User: What chemical problem does this site pose? The target is a 4Fe-4S ferredoxin-type domain-containing protein from an unclassified Nitrospirota bacterium, and the design is a 93-residue minibinder.

Target: MGKVVINIEFCKGCELCTTACTKKLLKVGCAFNKSGYYAVEYCGADGECTGCALCAEMCPDAAIEVWK

Starting binder: SHLMRFRIGGKEITISAKEFDRFLEADPKLVAEFAKALKERLRSIPPKKNISPTRQHVEILADLVAKKFPGVSEFDALRLGVRIHRRVHPLLQ

Modelled complex:
């Protein structure tokens, strides 16, 4: 069981992490962050994340941490 | 971490993202070559509508990776492109 932690202020909205998650647990949020981007958000239920960390690996801005 | 597979000089290589980061660290000339190639591509390719510049840059780098390292999957080329982008981005100024 894993947990995704996203620093929304680091995210530049490239959406590469959404392509990495096979369970589709990430989506673009509705509000701009301080840098003017729609940051990605975790949209899965508790316990759906496997902790694989591919989303964090795919983030060019190091905005994502994954905890097990 | 998840391993990536591709060929270098006809030899199959299996490597993690951390191992690739160390490879890039040891070869700043390779990083400079990717930076130059990315800059050249950006002159000839218009900005894509509705995608971030970061995404476009990573996609271009993934295409360059696929040409330099035959046999890499489309997804692994993107993973490598992200690692390269982190080192190339400061050089673009």
């Amino acid at each position: 069981m894993g947990k995704v932690v996203i620093n929304i202020e680091f995210c530049k909205g490239c959406e590469l992490c959404t392509t990495a998650c096979t369970k589709k647990l990430l989506k673009v949020g509705c509000a701009f962050n301080k840098s003017g981007y729609y940051a990605v958000e975790y949209c899965g239920a508790d316990g759906e994340c496997t902790g694989c960390a591919l989303c964090a690996e795919m983030c060019p801005d190091a905005a994502i941490e994954v905890w097990k | 971490s998840h391993l990536m597979r591709f060929r270098i000089g006809g030899k199959e290589i299996t490597i993690s993202a951390k191992e690739f980061d160390r490879f890039l660290e040891a070869d700043p000339k390779l990083v400079a070559e990717f930076a130059k190639a990315l800059k050249e591509r950006l002159r000839s390719i218009p900005p894509k509508k509705n995608i971030s510049p970061t995404r476009q840059h990573v996609e271009i780098l993934a295409d360059l990776v696929a040409k330099k390292f035959p046999g890499v999957s489309e997804f692994d080329a993107l993973r490598l492109g992200v690692r390269i982008h982190r080192r190339v981005h400061p050089l673009l100024q």

Expert: The binder has to fit a surface that mixes nonpolar side chains, charges and exposed backbone, where covering a polar group costs it its contact with water. The target's helices supply L16, A20, L54, E57 and M58, and its loops supply K12 through E15, C52 and C59 through A62. The binder faces these mainly with helices 3 and 4. All structures and binding outcomes here come from prediction, not measurement. Each candidate is compared with the template, the best design so far.

User: Does R55→T hurt or help binding?

Expert: It is predicted to hurt. R55, in binder helix 3, hydrogen bonds to the backbone of target C14 and E15 and lies against C14 and L16. Threonine only grazes those last residues and makes no such bonds, probably because it is too short.

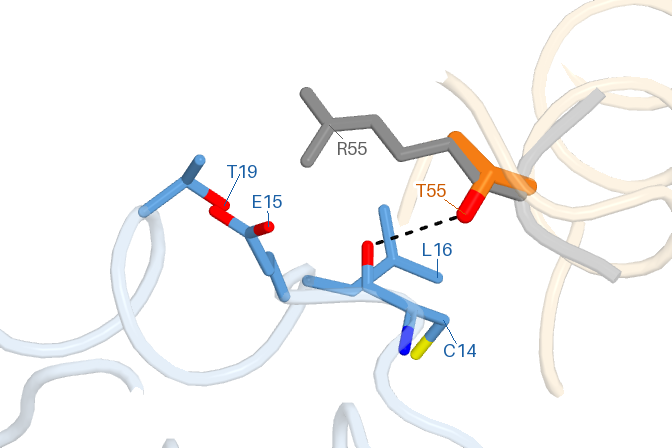
R55→T near target C14, E15 and L16, with the old side chain gray, the new one orange and target residues blue. In every panel, a dashed line is a polar contact in that particular model; the text follows the consensus of the predictions, so the two can differ.

User: How does R55→K/V82→I change affinity?

Expert: The prediction is that it lowers it. Lysine keeps the bond to target C14 but loses E15 and L16. In helix 4, isoleucine touches target M58 but lacks valine's contact with P60. Binder L78 gains M58, while binder A17 leaves E57 and R79 leaves M58. Either change could be responsible.

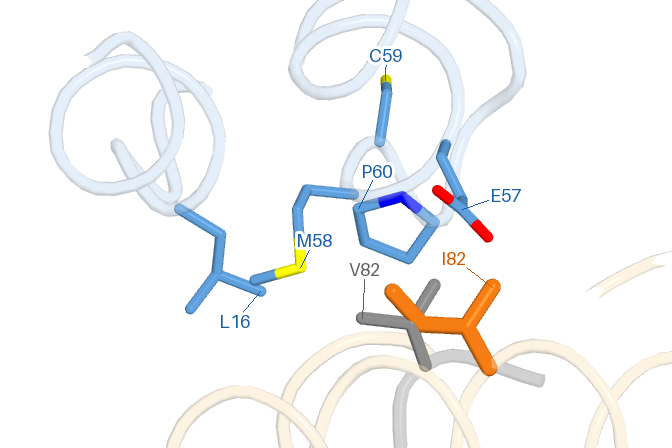
V82→I near target M58 and P60.

User: Tell me plainly whether F75→I helps or harms.

Expert: It harms predicted binding. The F75 ring in helix 4 spans target A20, L54 and M58, whereas isoleucine reaches only M58. Binder L78 picks up M58, but A17 loses target E57 and R55 loses its bond to E15. Poorer coverage of the nonpolar patch may contribute, as may these shifts elsewhere.

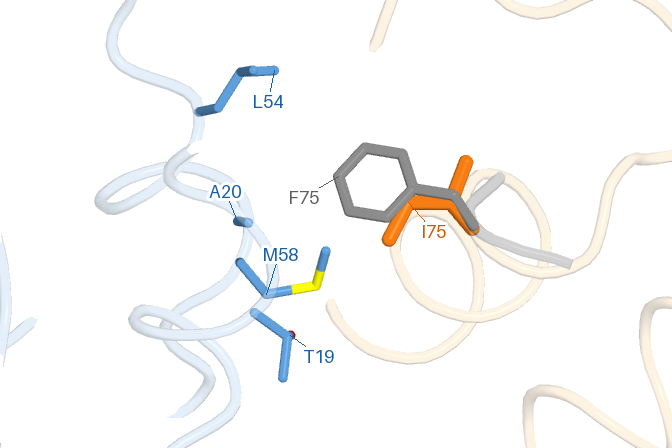
F75→I near target A20, L54 and M58.

User: Does G9→N make the association less stable?

Expert: No, modelled stability is about the same. Neither residue makes steady contact with the target from this binder loop, so the template keeps glycine.

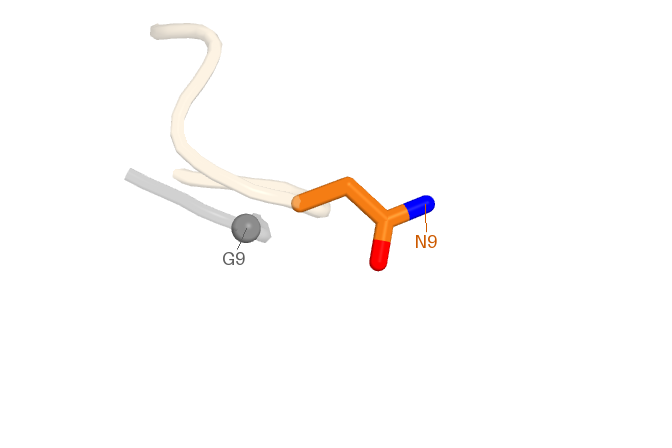
G9→N, with no target residue close enough to be drawn.

User: Is binding enhanced by R55→Y?

Expert: No, it is predicted to be diminished. Tyrosine still rests against target C14 and L16, but arginine's backbone hydrogen bonds disappear. Filling the space seems insufficient without a well-placed donor.

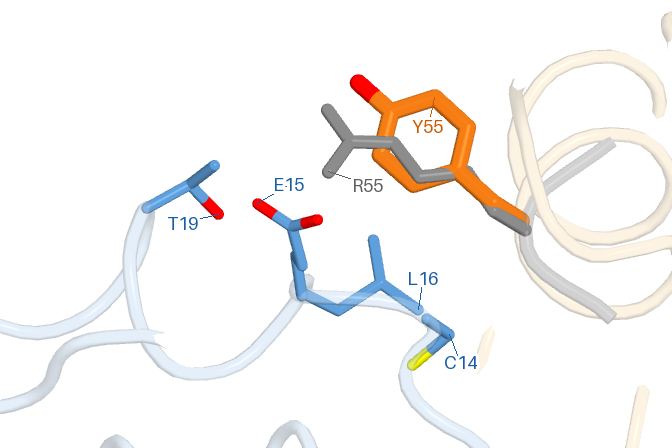
R55→Y near target C14, E15 and L16.

User: Does L78→R/V82→R hurt or help?

Expert: It hurts badly in the prediction, which finds no reliable binding arrangement. In the template's helix 4, L78 skims target L16 and M58, and V82 sits against M58 and P60. Long, charged side chains plausibly suit this nonpolar surface poorly, though their separate effects are unknown.

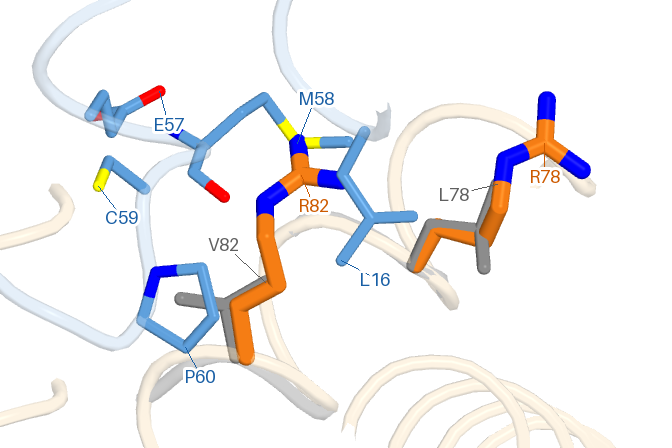
L78→R/V82→R laid onto the template's pose, near target L16, M58 and P60.

User: What does R55→F/V82→H do to affinity?

Expert: Predicted affinity falls sharply, and the binder's placement becomes uncertain. Phenylalanine cannot donate arginine's hydrogen bonds to the target's C14 loop, and histidine is larger and more polar than the valine facing M58 and P60. Both are possible causes.

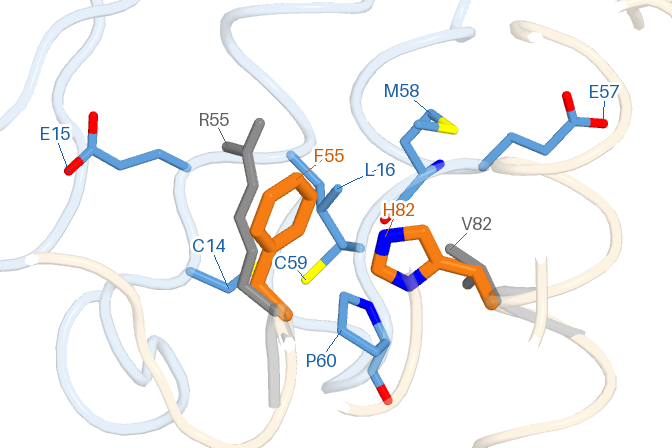
R55→F/V82→H laid onto the template's pose, near target C14, L16, M58 and P60.

User: Plainly, does F75→L/R86→M help or harm?

Expert: Neither, really, as modelled, so the template stays. Leucine retains only target M58 of the ring's partners. Methionine, further along helix 4, keeps arginine's contact with target P60 but drops its bond to the C59 backbone. Binder L78 gains M58, and R79 loses its salt bridge to target E57. The contacts do not explain why these losses are tolerated; one change might offset the other.

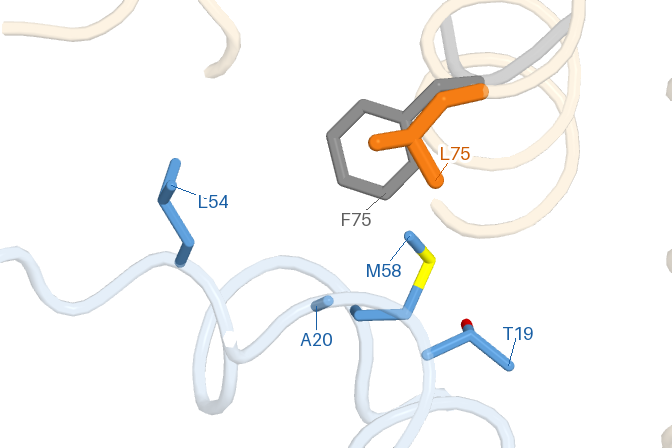
F75→L near target A20, L54 and M58.

User: Does R55→Q destabilize the association?

Expert: Yes, the computed association becomes less stable. Glutamine touches target C14 and bonds to its backbone, but misses E15 and L16. A shorter, neutral donor apparently does only part of arginine's job.

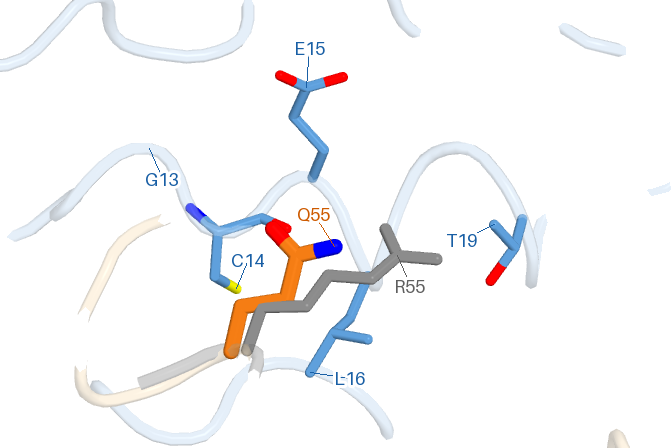
R55→Q near target C14, E15 and L16.

User: Does S52→N enhance binding?

Expert: Yes, predicted binding is enhanced. Serine, in the binder loop before helix 3, only brushes target K12, G13 and C14. Asparagine hydrogen bonds to the backbone of K12 and G13 and settles against C14, probably because its amide reaches further. Binder V58 also gains target P60, and R86 bonds to the A56 backbone. This candidate becomes the template.

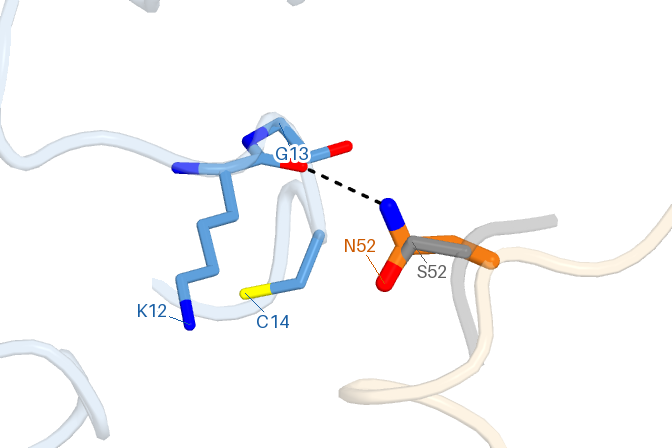
S52→N near target K12, G13 and C14.

User: Does H2→I hurt or help?

Expert: It is expected to hurt. Near the binder's N-terminus, histidine bonds to the backbone of target C52 and touches L54. Isoleucine contacts A53 and L54, but its side chain cannot hydrogen bond. Binder F75 and L78 gain nonpolar contacts, yet V58 loses target P60, and R83 and R86 lose backbone bonds to E57 and A56. The trade of polar for nonpolar contacts seems unfavorable here.

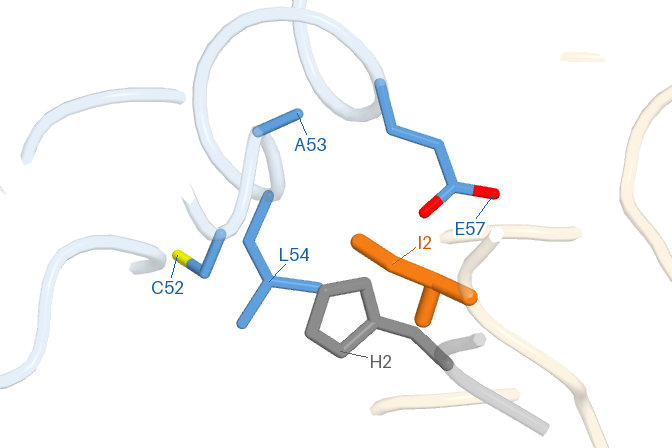
H2→I near target C52, A53 and L54.

User: How does V58→Y/R79→K affect affinity?

Expert: Predicted affinity drops steeply, with no dependable docking position. In the template, V58 of helix 3 nestles against target L16 and P60, while R79 pairs with E57 and touches M58. Lysine preserves the charge, so crowding by tyrosine is a reasonable suspicion, but neither change is tried alone.

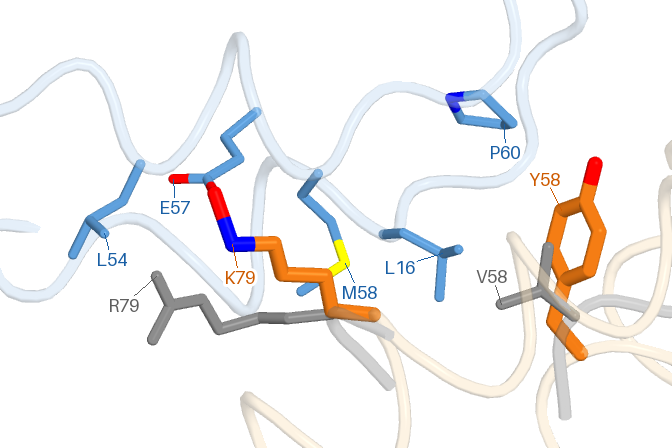
V58→Y/R79→K laid onto the template's pose, near target L16, E57, M58 and P60.

User: Tell me whether R55→Y/H85→Q helps or harms.

Expert: It harms modelled binding greatly. Tyrosine again touches target C14 and L16 without arginine's bond to C14. In helix 4, H85 leans on target P60, which glutamine hardly reaches. Binder N52 also loses its bond to G13, T54 its contact with C14, and R86 its bond to A56. The drop exceeds that for R55→Y alone, but the template differs too, so glutamine's share is unclear.

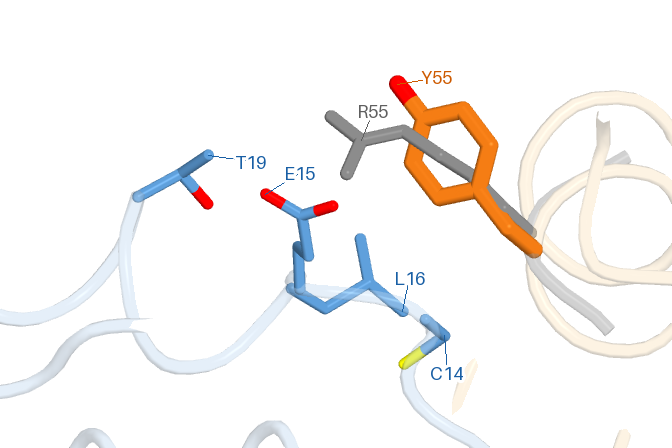
R55→Y near target C14, E15 and L16.

User: Is the association less stable with R55→K by itself?

Expert: Yes, it is predicted to be less stable. Lysine lies along target C14 and L16 but here makes no backbone bond. Binder L78 gains target M58, while T54 loses C14, V58 loses P60 and R83 loses its bond to E57. Positive charge alone seems inadequate; arginine's broad guanidinium group probably meets the backbone better.

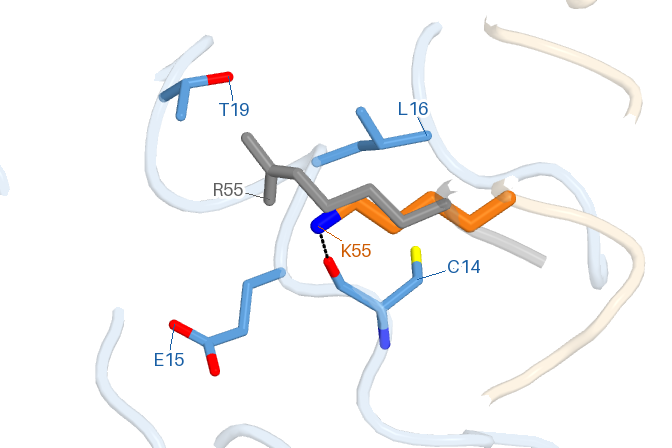
R55→K near target C14, E15 and L16.

User: Is binding enhanced by V82→G?

Expert: No, it is greatly diminished in the prediction, and no trustworthy pose emerges. Glycine removes the side chain that meets target M58 and P60. It may leave a gap, loosen helix 4, or both.

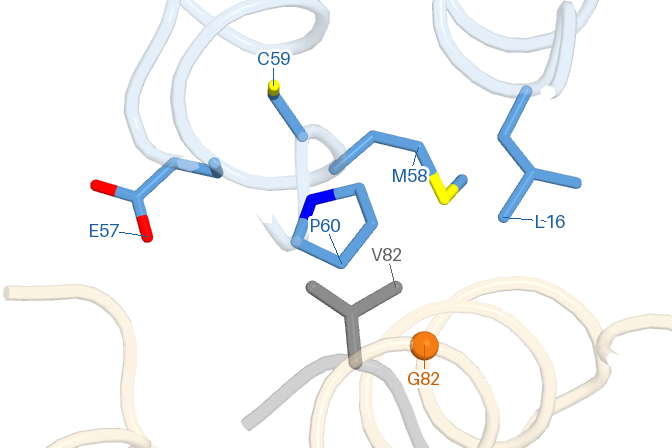
V82→G laid onto the template's pose, near target M58 and P60.

User: Does V82→A/H89→E hurt or help?

Expert: It is predicted to help. Alanine keeps valine's contacts with target M58 and P60, and binder L78 now meets M58. Late in helix 4, histidine scarcely touches target K12, whereas glutamate forms a salt bridge with it. That pairing may contribute, as may alanine, which favors helices and retains the methyl group glycine lacks. The credit cannot be divided, and both changes enter the template.

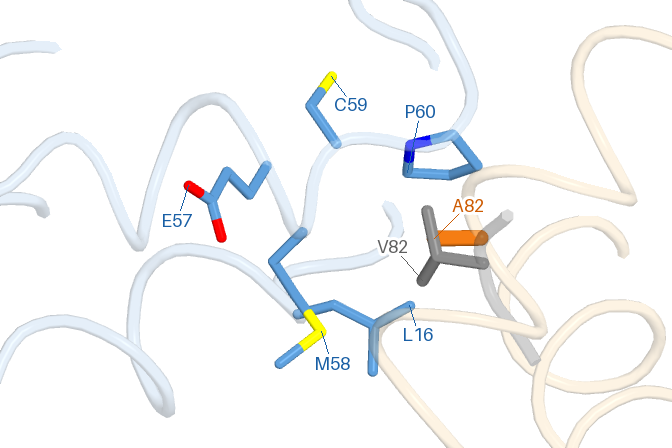
V82→A near target M58 and P60.

User: How does R86→I change affinity?

Expert: It raises predicted affinity. Isoleucine keeps arginine's contacts with target P60 and A62 while giving up its backbone bonds to A56 and C59. Binder R83 now bonds to the A56 backbone, H85 bonds to the P60 backbone, and R79 touches target L54. A compact nonpolar side chain may let these neighbors settle more favorably. The change is kept.

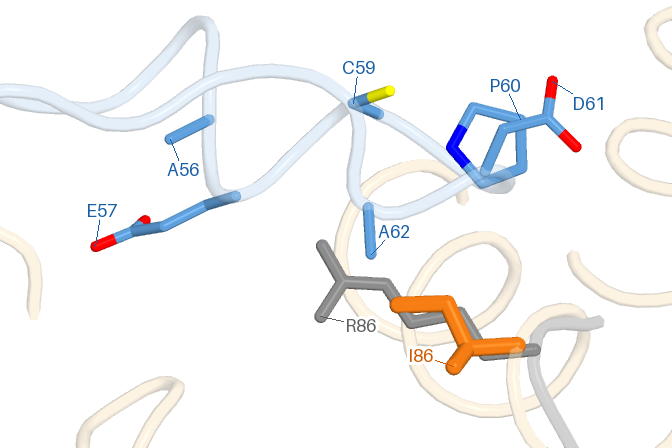
R86→I near target A56, C59, P60 and A62.

User: Which design is best overall?

Expert: The one carrying S52→N/V82→A/R86→I/H89→E. Its predicted binding is far better than that of the start, and its interface is modelled with confidence.

Final binder: SHLMRFRIGGKEITISAKEFDRFLEADPKLVAEFAKALKERLRSIPPKKNINPTRQHVEILADLVAKKFPGVSEFDALRLGARIHIRVEPLLQ

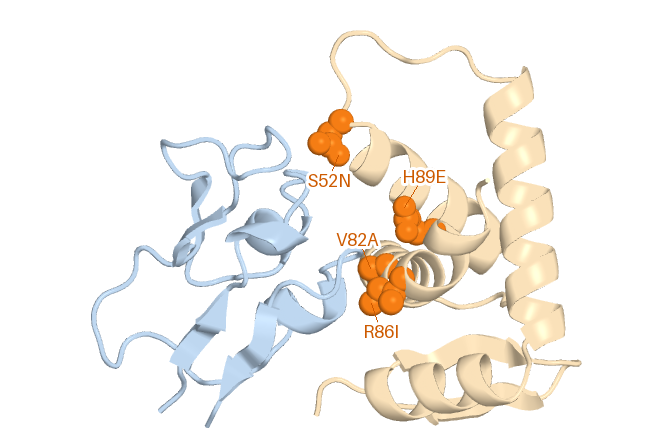
The final complex, with the target pale blue, the binder pale orange and side chains that differ from the start as orange spheres.

User: What does this target want from a binder?

Expert: The predictions favor well-placed hydrogen bond donors along the target's K12 to C14 backbone: asparagine at binder position 52 and arginine at 55. Threonine, tyrosine, glutamine and lysine all do worse at 55.

Over target L16, M58 and P60, they favor modest nonpolar side chains, with binder V58, L78 and A82 in the best design and I86 covering target P60 and A62. Position 82 appears to need something small, but more than glycine. Candidates with bulky or charged replacements at binder 58, 78 or 82 fare very poorly, although always alongside another change. Binder F75 covers target A20, L54 and M58; isoleucine does worse there, while leucine is tolerated in combination with R86→M.

Around that core, the favored design pairs binder R79 with target E57 and binder E89 with target K12, bonds R83 and H85 to the target's backbone, and keeps histidine over isoleucine at position 2. The predictions discourage stripping hydrogen bonds from binder position 55, but at 86 they favor a nonpolar side chain, with its neighbors supplying the bonds.